The target is a bacterial DNA-binding protein, or possibly one domain of it.

Target sequence (residues written without a prefix): MANYSTKEFLRKIGVSESTLRRWLSENRIPQLNNVKRDWKGWRIWQDEHVEAVLEYKNRKWLSFKKKGEK

Starting antibody Fv (heavy chain H: and light chain L:, each numbered sequentially): VH: QVQLVQSGAEVRKPGASVTVSCKTSGYDIDDYLVVWVRQAPGQGLEWMGVIAFDVGIKYFAQKFKGRVTLTRDTSTSTVFMELSSLRSDDTAIYYCARGLLIDGSSLIRATIDFWGQGTLVTVSS VL: DIVMTQSPLSLPVTPGEAASISCRSSQSLVSKKFGDLLDWYLQKPGQSPQLLIYLVSVRKTGVPHRFSGSGSGTEFTLKISRVEAEDVGVYYCMQPRSPPTFGQGTKVEIK

Folding the sequences together gives this model.
Amino acid sequence: MANYSTKEFLRKIGVSESTLRRWLSENRIPQLNNVKRDWKGWRIWQDEHVEAVLEYKNRKWLSFKKKGEK
Amino acid sequence: QVQLVQSGAEVRKPGASVTVSCKTSGYDIDDYLVVWVRQAPGQGLEWMGVIAFDVGIKYFAQKFKGRVTLTRDTSTSTVFMELSSLRSDDTAIYYCARGLLIDGSSLIRATIDFWGQGTLVTVSS
Amino acid sequence: DIVMTQSPLSLPVTPGEAASISCRSSQSLVSKKFGDLLDWYLQKPGQSPQLLIYLVSVRKTGVPHRFSGSGSGTEFTLKISRVEAEDVGVYYCMQPRSPPTFGQGTKVEIK
């Protein structure tokens, strides 16, 4: 079973920690809301979370260009 | 559920053109990339090109440049691939597919997460 | 173009046994931002290809956990821990750089 630390997860999704924290706080990717934590309280990310973030990034970037760029 | 449904088999003579259509459902075609891949009989997969229609970004493998035209009809969620100046070695199954952009700085850095059923194009004299 | 070389090209297996498929690239597939970029696809008999693994090791939703991917740089491996009859077909690796290219395929079949 593939489990990722937050460091590994950030590398797979190609975003900064600050970007991920902002997206979490703004609930932009609801599929991430109940990510599990280990006994030390560290998040345990999984393959489905990687896919959810990449699908969000894909739509965000293409939709942003469609609505006009800044 | 994501689906890509392609038009039926085609037969052409060398020098002609062919158009393969690809009707999408279960997602907004403008939110993803469209990728085209072909497979000659008994052979492996060959990447042809990619397009993001709304942003006007496209890229084709060198051997197909100048021969491939990609268009769409937004009212029917249908993509069209026209291959011109056909040769006998263009005989293949042609796939349309959905591309998931991995790296936002380059459209060719995409994974191909859903595939159409394929369309056989036969080019013979 | 980056040449992708798969090994073996034919892999007869007994159900329940493990299988391993290698993919080697003529150039490094490292991306500074994402690490290595490498996909695996399966084409079952009579079907179109389907995505199994991307980013070297990330499983597409719905892909059984018996499939795993690993590797870095120029050498990558797909493993099937316990082959099932439904796993027969041709496996392709693909690199997504300019232009994207596939390996020549590895045919997995029941012996």
């Amino acid at each position: 079973m593939a489990n990722y630390s937050t460091k590994e997860f950030l590398r797979k999704i190609g975003v900064s920690e600050s970007t991920l924290r902002r997206w979490l706080s703004e609930n932009r990717i609801p599929q991430l809301n109940n990510v599990k934590r280990d006994w030390k309280g560290w998040r345990i990310w999984q393959d489905e979370h990687v896919e959810a973030v990449l699908e969000y990034k894909n739509r965000k970037w293409l939709s942003f260009k469609k609505k006009g760029e800044k | 559920q994501v689906q890509l449904v392609q038009s039926g088999a085609e037969v052409r003579k060398p020098g002609a053109s062919v158009t393969v259509s690809c009707k999408t459902s279960g997602y907004d075609i403008d939110d993803y990339l469209v990728v085209w891949v072909r497979q000659a009989p008994g052979q492996g997969l060959e990447w042809m090109g990619v397009i993001a229609f709304d942003v006007g970004i496209k890229y084709f493998a060198q051997k197909f440049k100048g021969r491939v035209t990609l268009t769409r009809d937004t009212s029917t969620s249908t993509v069209f691939m026209e291959l011109s100046s056909l040769r006998s070695d263009d005989t293949a199954i042609y796939y349309c597919a959905r591309g998931l952009l991995i790296d936002g700085s380059s459209l060719i850095r995409a994974t191909i997460d859903f595939w159409g059923q394929g369309t056989l194009v036969t080019v013979s004299s | 173009d980056i040449v992708m070389t798969q090994s073996p090209l034919s892999l007869p297996v007994t159900p329940g046994e493990a299988a391993s498929i290698s993919c080697r690239s003529s150039q490094s597939l490292v991306s500074k931002k994402f690490g290595d970029l490498l996909d695996w696809y399966l084409q079952k008999p009579g079907q179109s290809p389907q995505l199994l693994i991307y980013l070297v090791s990330v499983r597409k939703t719905g892909v059984p956990h018996r499939f795993s991917g690993s590797g870095s740089g120029t050498e990558f491996t797909l493993k099937i821990s316990r082959v099932e009859a439904e796993d027969v077909g041709v496996y392709y690796c693909m690199q997504p750089r300019s232009p994207p290219t596939f390996g020549q395929g590895t045919k997995v079949e029941i012996k």

Every structure and every change in binding described here is a prediction, and none has been measured.

The first mutant combines H:D31->Y, H:D54->E and L:V58->N. H:D31 in CDR-H1 lies against R59 and makes a backbone hydrogen bond to N58, H:D54 in CDR-H2 rests on K66, and L:V58 in CDR-L2 nestles among K12, D47 and V50. Applied to this binder, the substitutions yield a looser predicted binder, so the starting design remains the incumbent, the best so far. H:E54 gains a salt bridge to K66, but H:Y31 loses the bond to N58. L:N58 hydrogen-bonds to K12 while letting go of D47 and V50, and L:L55 loses its backbone bond to K12. These losses may outweigh the new charge pair.

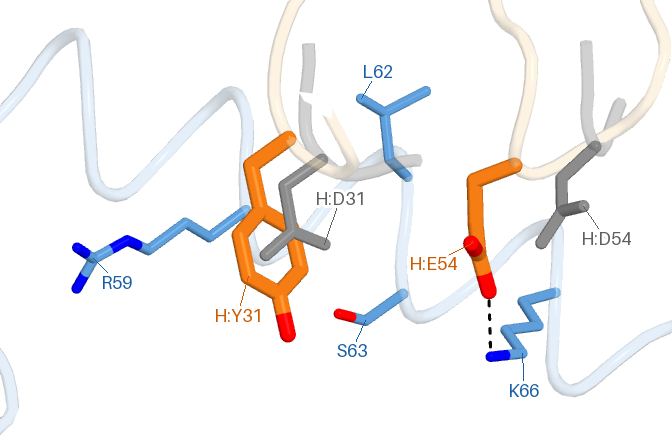
H:D31->Y and H:D54->E beside R59, L62, S63 and K66, with old side chains gray, new ones orange and target residues blue. Throughout, dashed lines are the polar contacts of just the one model drawn; the text follows the consensus of the predictions, so the two can differ.

Next come H:D28->N and H:D30->E in CDR-H1, with L:F34->V in CDR-L1. Both aspartates graze K66, H:D30 also brushes L62, and L:F34 covers I13 and G14. Binding-wise, the variant is predicted to be improved, and it becomes the incumbent with all three substitutions. H:E30 forms a salt bridge with K66, plausibly because glutamate reaches farther than aspartate. The smaller L:V34 settles against K12, while H:N28 has no lasting contact. The salt bridge and the repacking are both candidates for the gain.

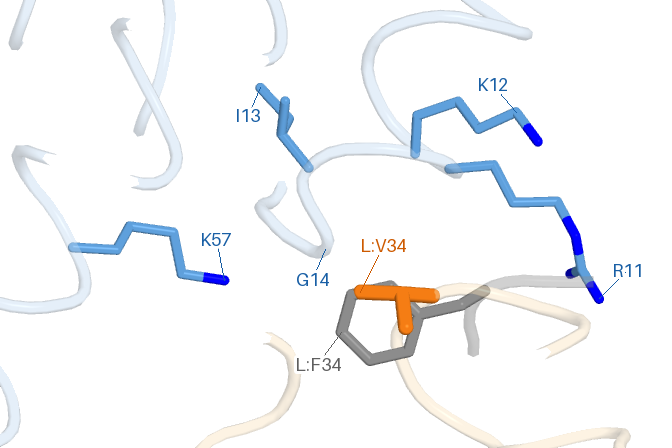
L:F34->V with R11, K12, I13, G14 and K57.

L:Y54->D and L:S57->E replace a framework tyrosine that leans on L54 of the target and a CDR-L2 serine that hydrogen-bonds to K12. The model suggests that the pair leaves affinity far lower than before. It finds no reliable placement for the complex, so new contacts cannot be read. One possibility is that the added negative charges are repelled by D47 and E51, while the target's leucine loses its aromatic cover.

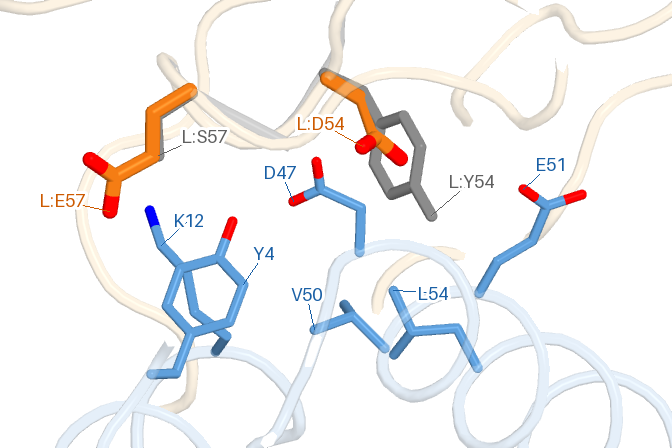
L:Y54->D and L:S57->E, overlaid on the earlier design's pose, with Y4, K12, D47, V50, E51 and L54.

The same positions are tried as L:Y54->K and L:S57->V, together with L:T61->Y. The incumbent's L:T61 hydrogen-bonds to E51 through both backbone and side chain. This combination yields a looser binder in the prediction and is dropped. L:K54 forms a salt bridge with E51, but L:K60 loses its own, and L:Y61 keeps only the backbone bond. L:V57 meets Y4 instead of bonding to K12. The new lysine seems merely to take over an existing charge pair, at the price of hydrogen bonds and the packing on the target's leucine.

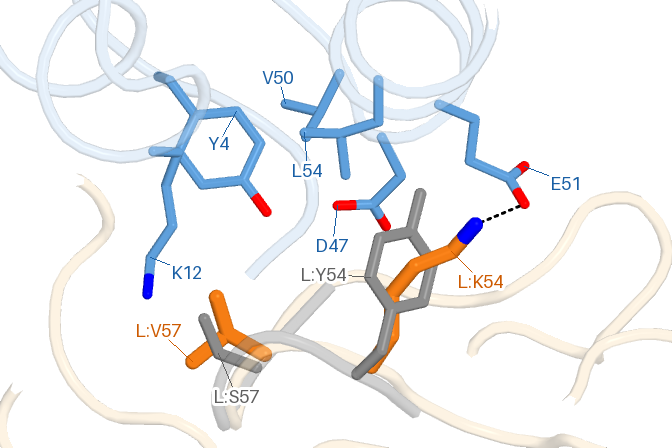
L:Y54->K and L:S57->V with Y4, K12, D47, V50, E51 and L54.

Another mutant pairs H:L33->T with H:L100->Y. H:L33 only skims L62, whereas H:L100 in CDR-H3 sits on a helical patch formed by L54, E55 and N58. Predicted binding is severely impaired, and the incumbent stays. H:Y100 hydrogen-bonds to the backbone of E51 and E55 but no longer packs against N58, and H:T33 makes no steady contact. The contacts do not explain so large a drop, though leucine may simply fit this patch better than a rigid ring.

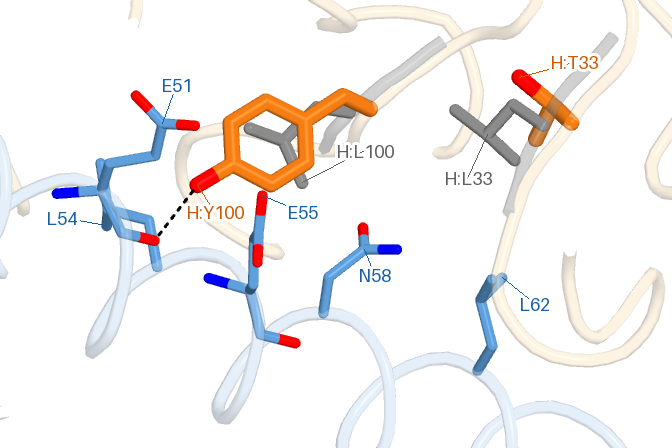
H:L100->Y and H:L33->T with E51, L54, E55, N58 and L62.

H:D31->E and H:Y32->D alter neighbors in CDR-H1. H:D31 holds N58 through its backbone and touches R59, while H:Y32 lies against N58. According to the model, they leave affinity much lower than before. No dependable pose emerges. Trading a ring for a carboxylate in a loop that is already acidic, and close to E55, could be the cause.

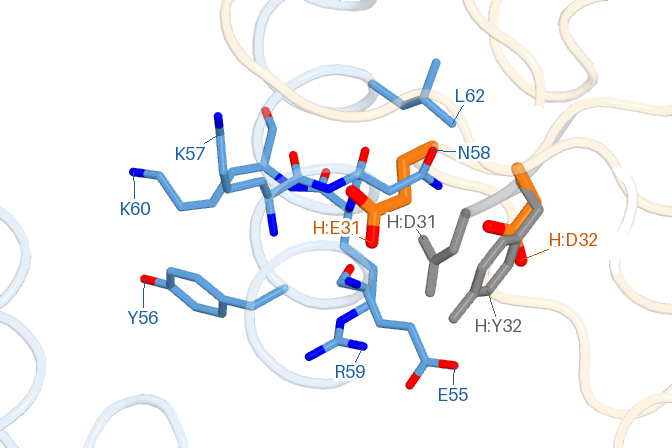
H:D31->E and H:Y32->D, overlaid on the earlier design's pose, with the target stretch from E55 to K60 and L62.

The next mutant carries H:L101->D, L:S31->M and L:V58->T. H:L101 packs against W61 and makes a backbone hydrogen bond to N58, L:S31 hardly reaches R11, and L:V58 contacts K12, D47 and V50. Applied to the incumbent, these yield a far looser predicted binder, with no trustworthy pose, and are discarded. Burying a charge against tryptophan is usually costly, which makes H:D101 a suspect. However, this is also the second unfavorable mutant with a polar replacement for L:V58.

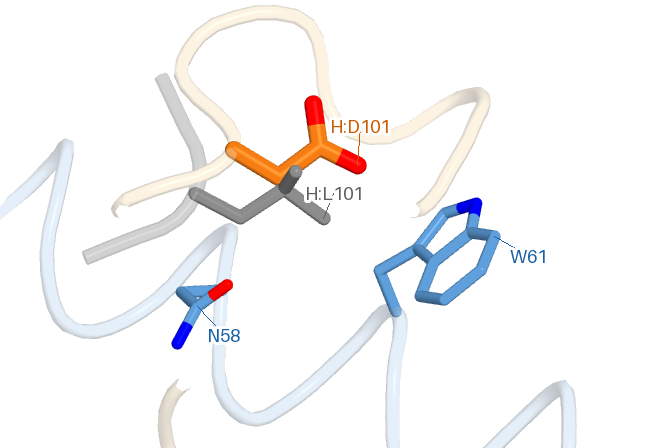
H:L101->D with N58 and W61.

H:L33->N and L:V34->A change the leucine at the edge of L62 and the valine resting on K12. In computed binding, the variant is impaired, so neither is kept. H:N33 still just skims L62, while L:A34 leaves K12 and only grazes R11. Alanine is probably too short to cover the lysine's hydrocarbon stem. H:L33 may also support its own loop, since both mutants that make it polar fare worse.

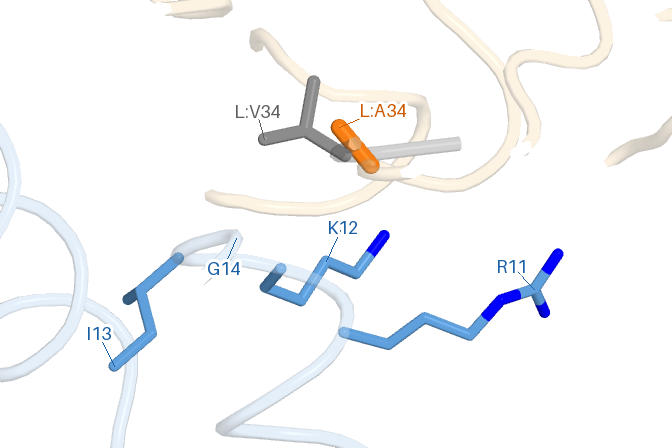
L:V34->A with R11, K12, I13 and G14.

H:Y32->F, L:V34->Y and L:K60->F each introduce a different aromatic side chain. In the incumbent, H:Y32 touches N58, L:V34 touches K12, and L:K60 lies along E51 and forms a salt bridge with it. The model suggests that the trio leaves affinity far below the incumbent's, and it cannot place the complex with confidence. Phenylalanine cannot replace the charge pair with E51, a likely cost, although the lost hydroxyl at H:32 or the restored bulk at L:34 could contribute.

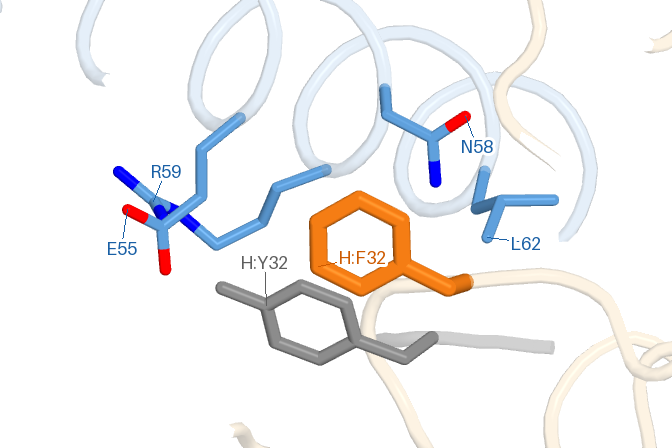
H:Y32->F with E55, N58, R59 and L62.

H:D54->W replaces the aspartate resting on K66, and L:L55->E replaces a CDR-L2 leucine that packs against K12 and bonds to it through the backbone. Together they yield a much looser predicted binder and are not retained. The pose is too uncertain to show contacts. Glutamate might look like a good partner for K12, but that lysine may need nonpolar cover here. Tryptophan could also crowd the helix bearing K66.

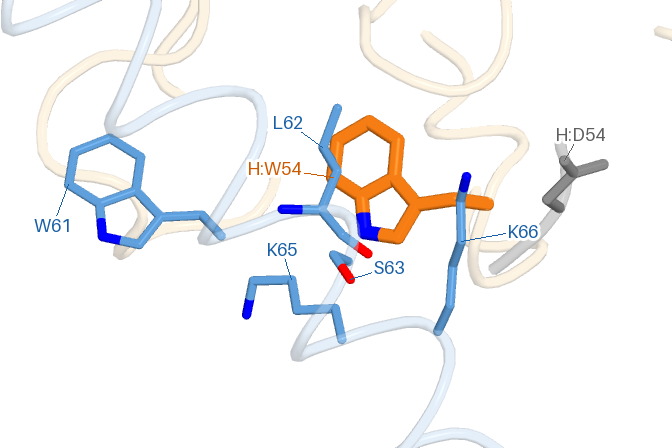
H:D54->W, overlaid on the earlier design's pose, with W61, L62, S63, K65 and K66.

H:D54->P is then tested alone, again removing the aspartate that lies against K66. Binding-wise, the modelled variant is improved, and it becomes the new incumbent. H:P54 packs against L62, and as the only substitution it can take the credit. Its compact nonpolar ring probably suits the leucine and may stiffen CDR-H2. With H:E30 already pairing with K66, an acid here appears dispensable.

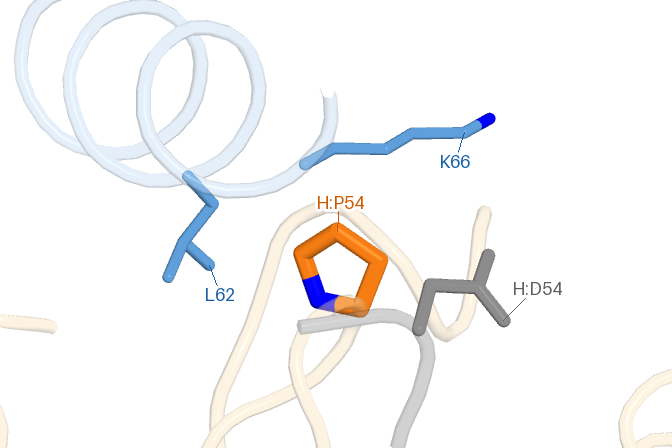
H:D54->P with L62 and K66.

H:D103->E and L:L55->F follow. H:D103 in CDR-H3 makes only glancing contact with W61, while L:L55 holds K12 by packing and a backbone bond. The model suggests that these substitutions leave affinity much lower than before, so the incumbent stands. H:E103 finds no stable partner. L:F55 keeps the backbone bond but packs on the target's L54 instead of K12. L:V34 also comes off K12, and H:P54 off L62. The larger ring may shift the binder enough to uncover the lysine.

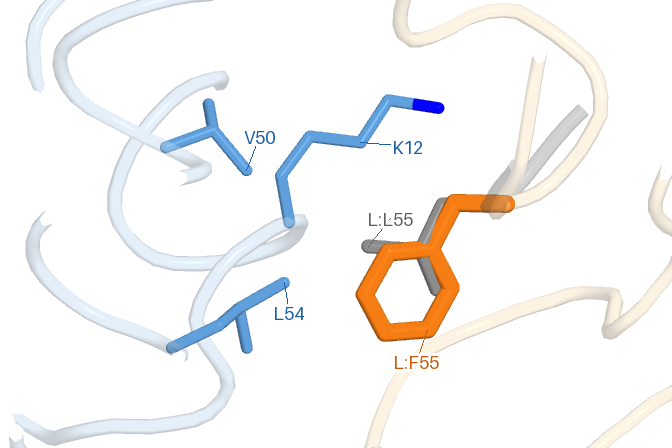
L:L55->F with K12, V50 and L54.

H:D31->W is combined with L:K32->S. H:D31 touches R59 and makes its backbone bond to N58, whereas L:K32 in CDR-L1 has no steady contact. Applied to the incumbent, the pair yields a tighter predicted binder, and both are carried forward. H:W31 lies against R59 without the bond to N58, and L:S32 stays clear of the target. A broad indole ring can pair well with arginine, which may explain the gain. Yet tyrosine here belonged to a weaker mutant with other substitutions, and an indirect effect of L:S32 cannot be excluded.

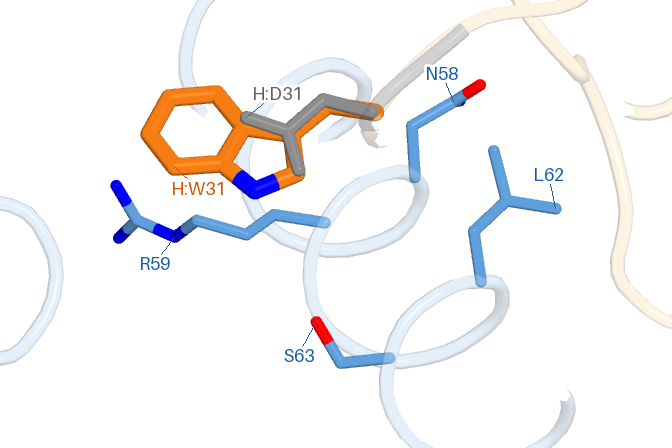
H:D31->W with N58, R59, L62 and S63.

The reversion H:W31->D removes the ring from R59, while H:G104->S adds a side chain to a CDR-H3 glycine that just brushes W61. Binding is predicted to be impaired, and the incumbent is kept. H:D31 regains its backbone bond to N58 and H:Y32 returns to that residue, but H:L101 stops packing on it. H:S104 rests against W61. Since L:S32 is still present, the result is consistent with tryptophan being useful, though losing the flexible glycine could also account for it.

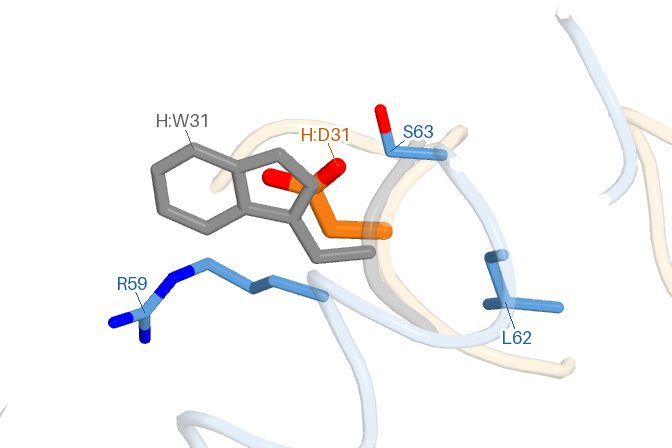
H:W31->D with R59, L62 and S63.

H:V55->T puts a hydroxyl in place of a methyl group on a CDR-H2 valine that lies against K65 and K66. The model suggests that this leaves affinity about where it was, so the incumbent keeps its valine. H:T55 only grazes K65, and H:P54 loses a contact it has with K66 in the incumbent. The packing on these lysines apparently contributes little.

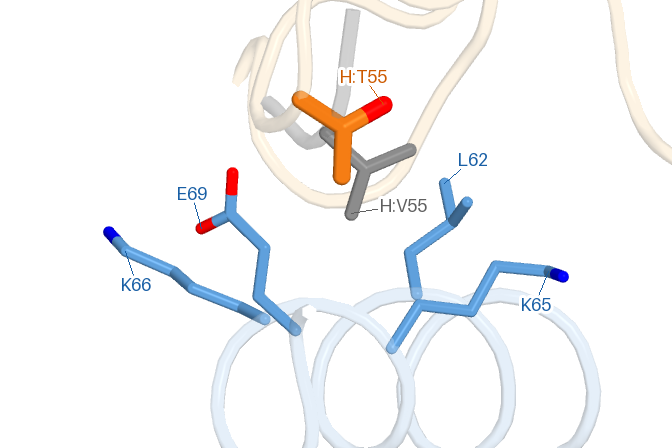
H:V55->T with L62, K65, K66 and E69.

The best design overall carries H:D28->N, H:D30->E, H:D31->W, H:D54->P, L:K32->S and L:F34->V. It is predicted to bind far better than the starting antibody, with moderate confidence in the modelled interface.

Final sequence: VH: QVQLVQSGAEVRKPGASVTVSCKTSGYNIEWYLVVWVRQAPGQGLEWMGVIAFPVGIKYFAQKFKGRVTLTRDTSTSTVFMELSSLRSDDTAIYYCARGLLIDGSSLIRATIDFWGQGTLVTVSS VL: DIVMTQSPLSLPVTPGEAASISCRSSQSLVSSKVGDLLDWYLQKPGQSPQLLIYLVSVRKTGVPHRFSGSGSGTEFTLKISRVEAEDVGVYYCMQPRSPPTFGQGTKVEIK

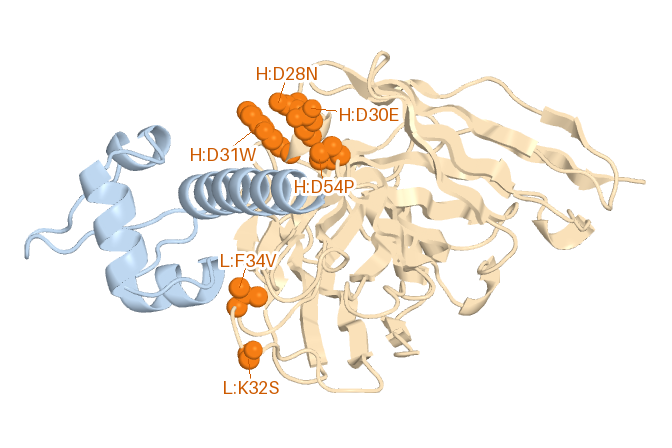
The whole final complex, with the target pale blue, the binder pale orange and side chains that differ from the start as orange spheres.

Along the target's helical surface from L54 to K66, the predictions favor leucines at H:100 and H:101 to cover L54, N58 and W61, tryptophan at H:31 against R59, and glutamate at H:30 to pair with K66. Proline suits H:54, near L62 and K66, while H:55 accepts valine or threonine. On the light chain, they favor medium-sized aliphatic side chains around K12 (L:V34, L:L55 and L:V58), a hydrogen bond to it from L:S57, and L:Y54 over the target's leucine. The acidic D47 and E51 are met by L:R59, L:K60 and the hydroxyl of L:T61.

The predictions disfavor putting acids in place of the packing residues H:Y32, H:L101, L:Y54 and L:L55, swapping H:L100 or L:L55 for an aromatic ring, shrinking L:V34 to alanine, and giving up the salt bridge from L:K60. Apart from H:54 and H:55, these preferences are inferred from combined substitutions or modelled contacts. Across the mutants, a new hydrogen bond or salt bridge does not appear to pay when existing packing is lost with it.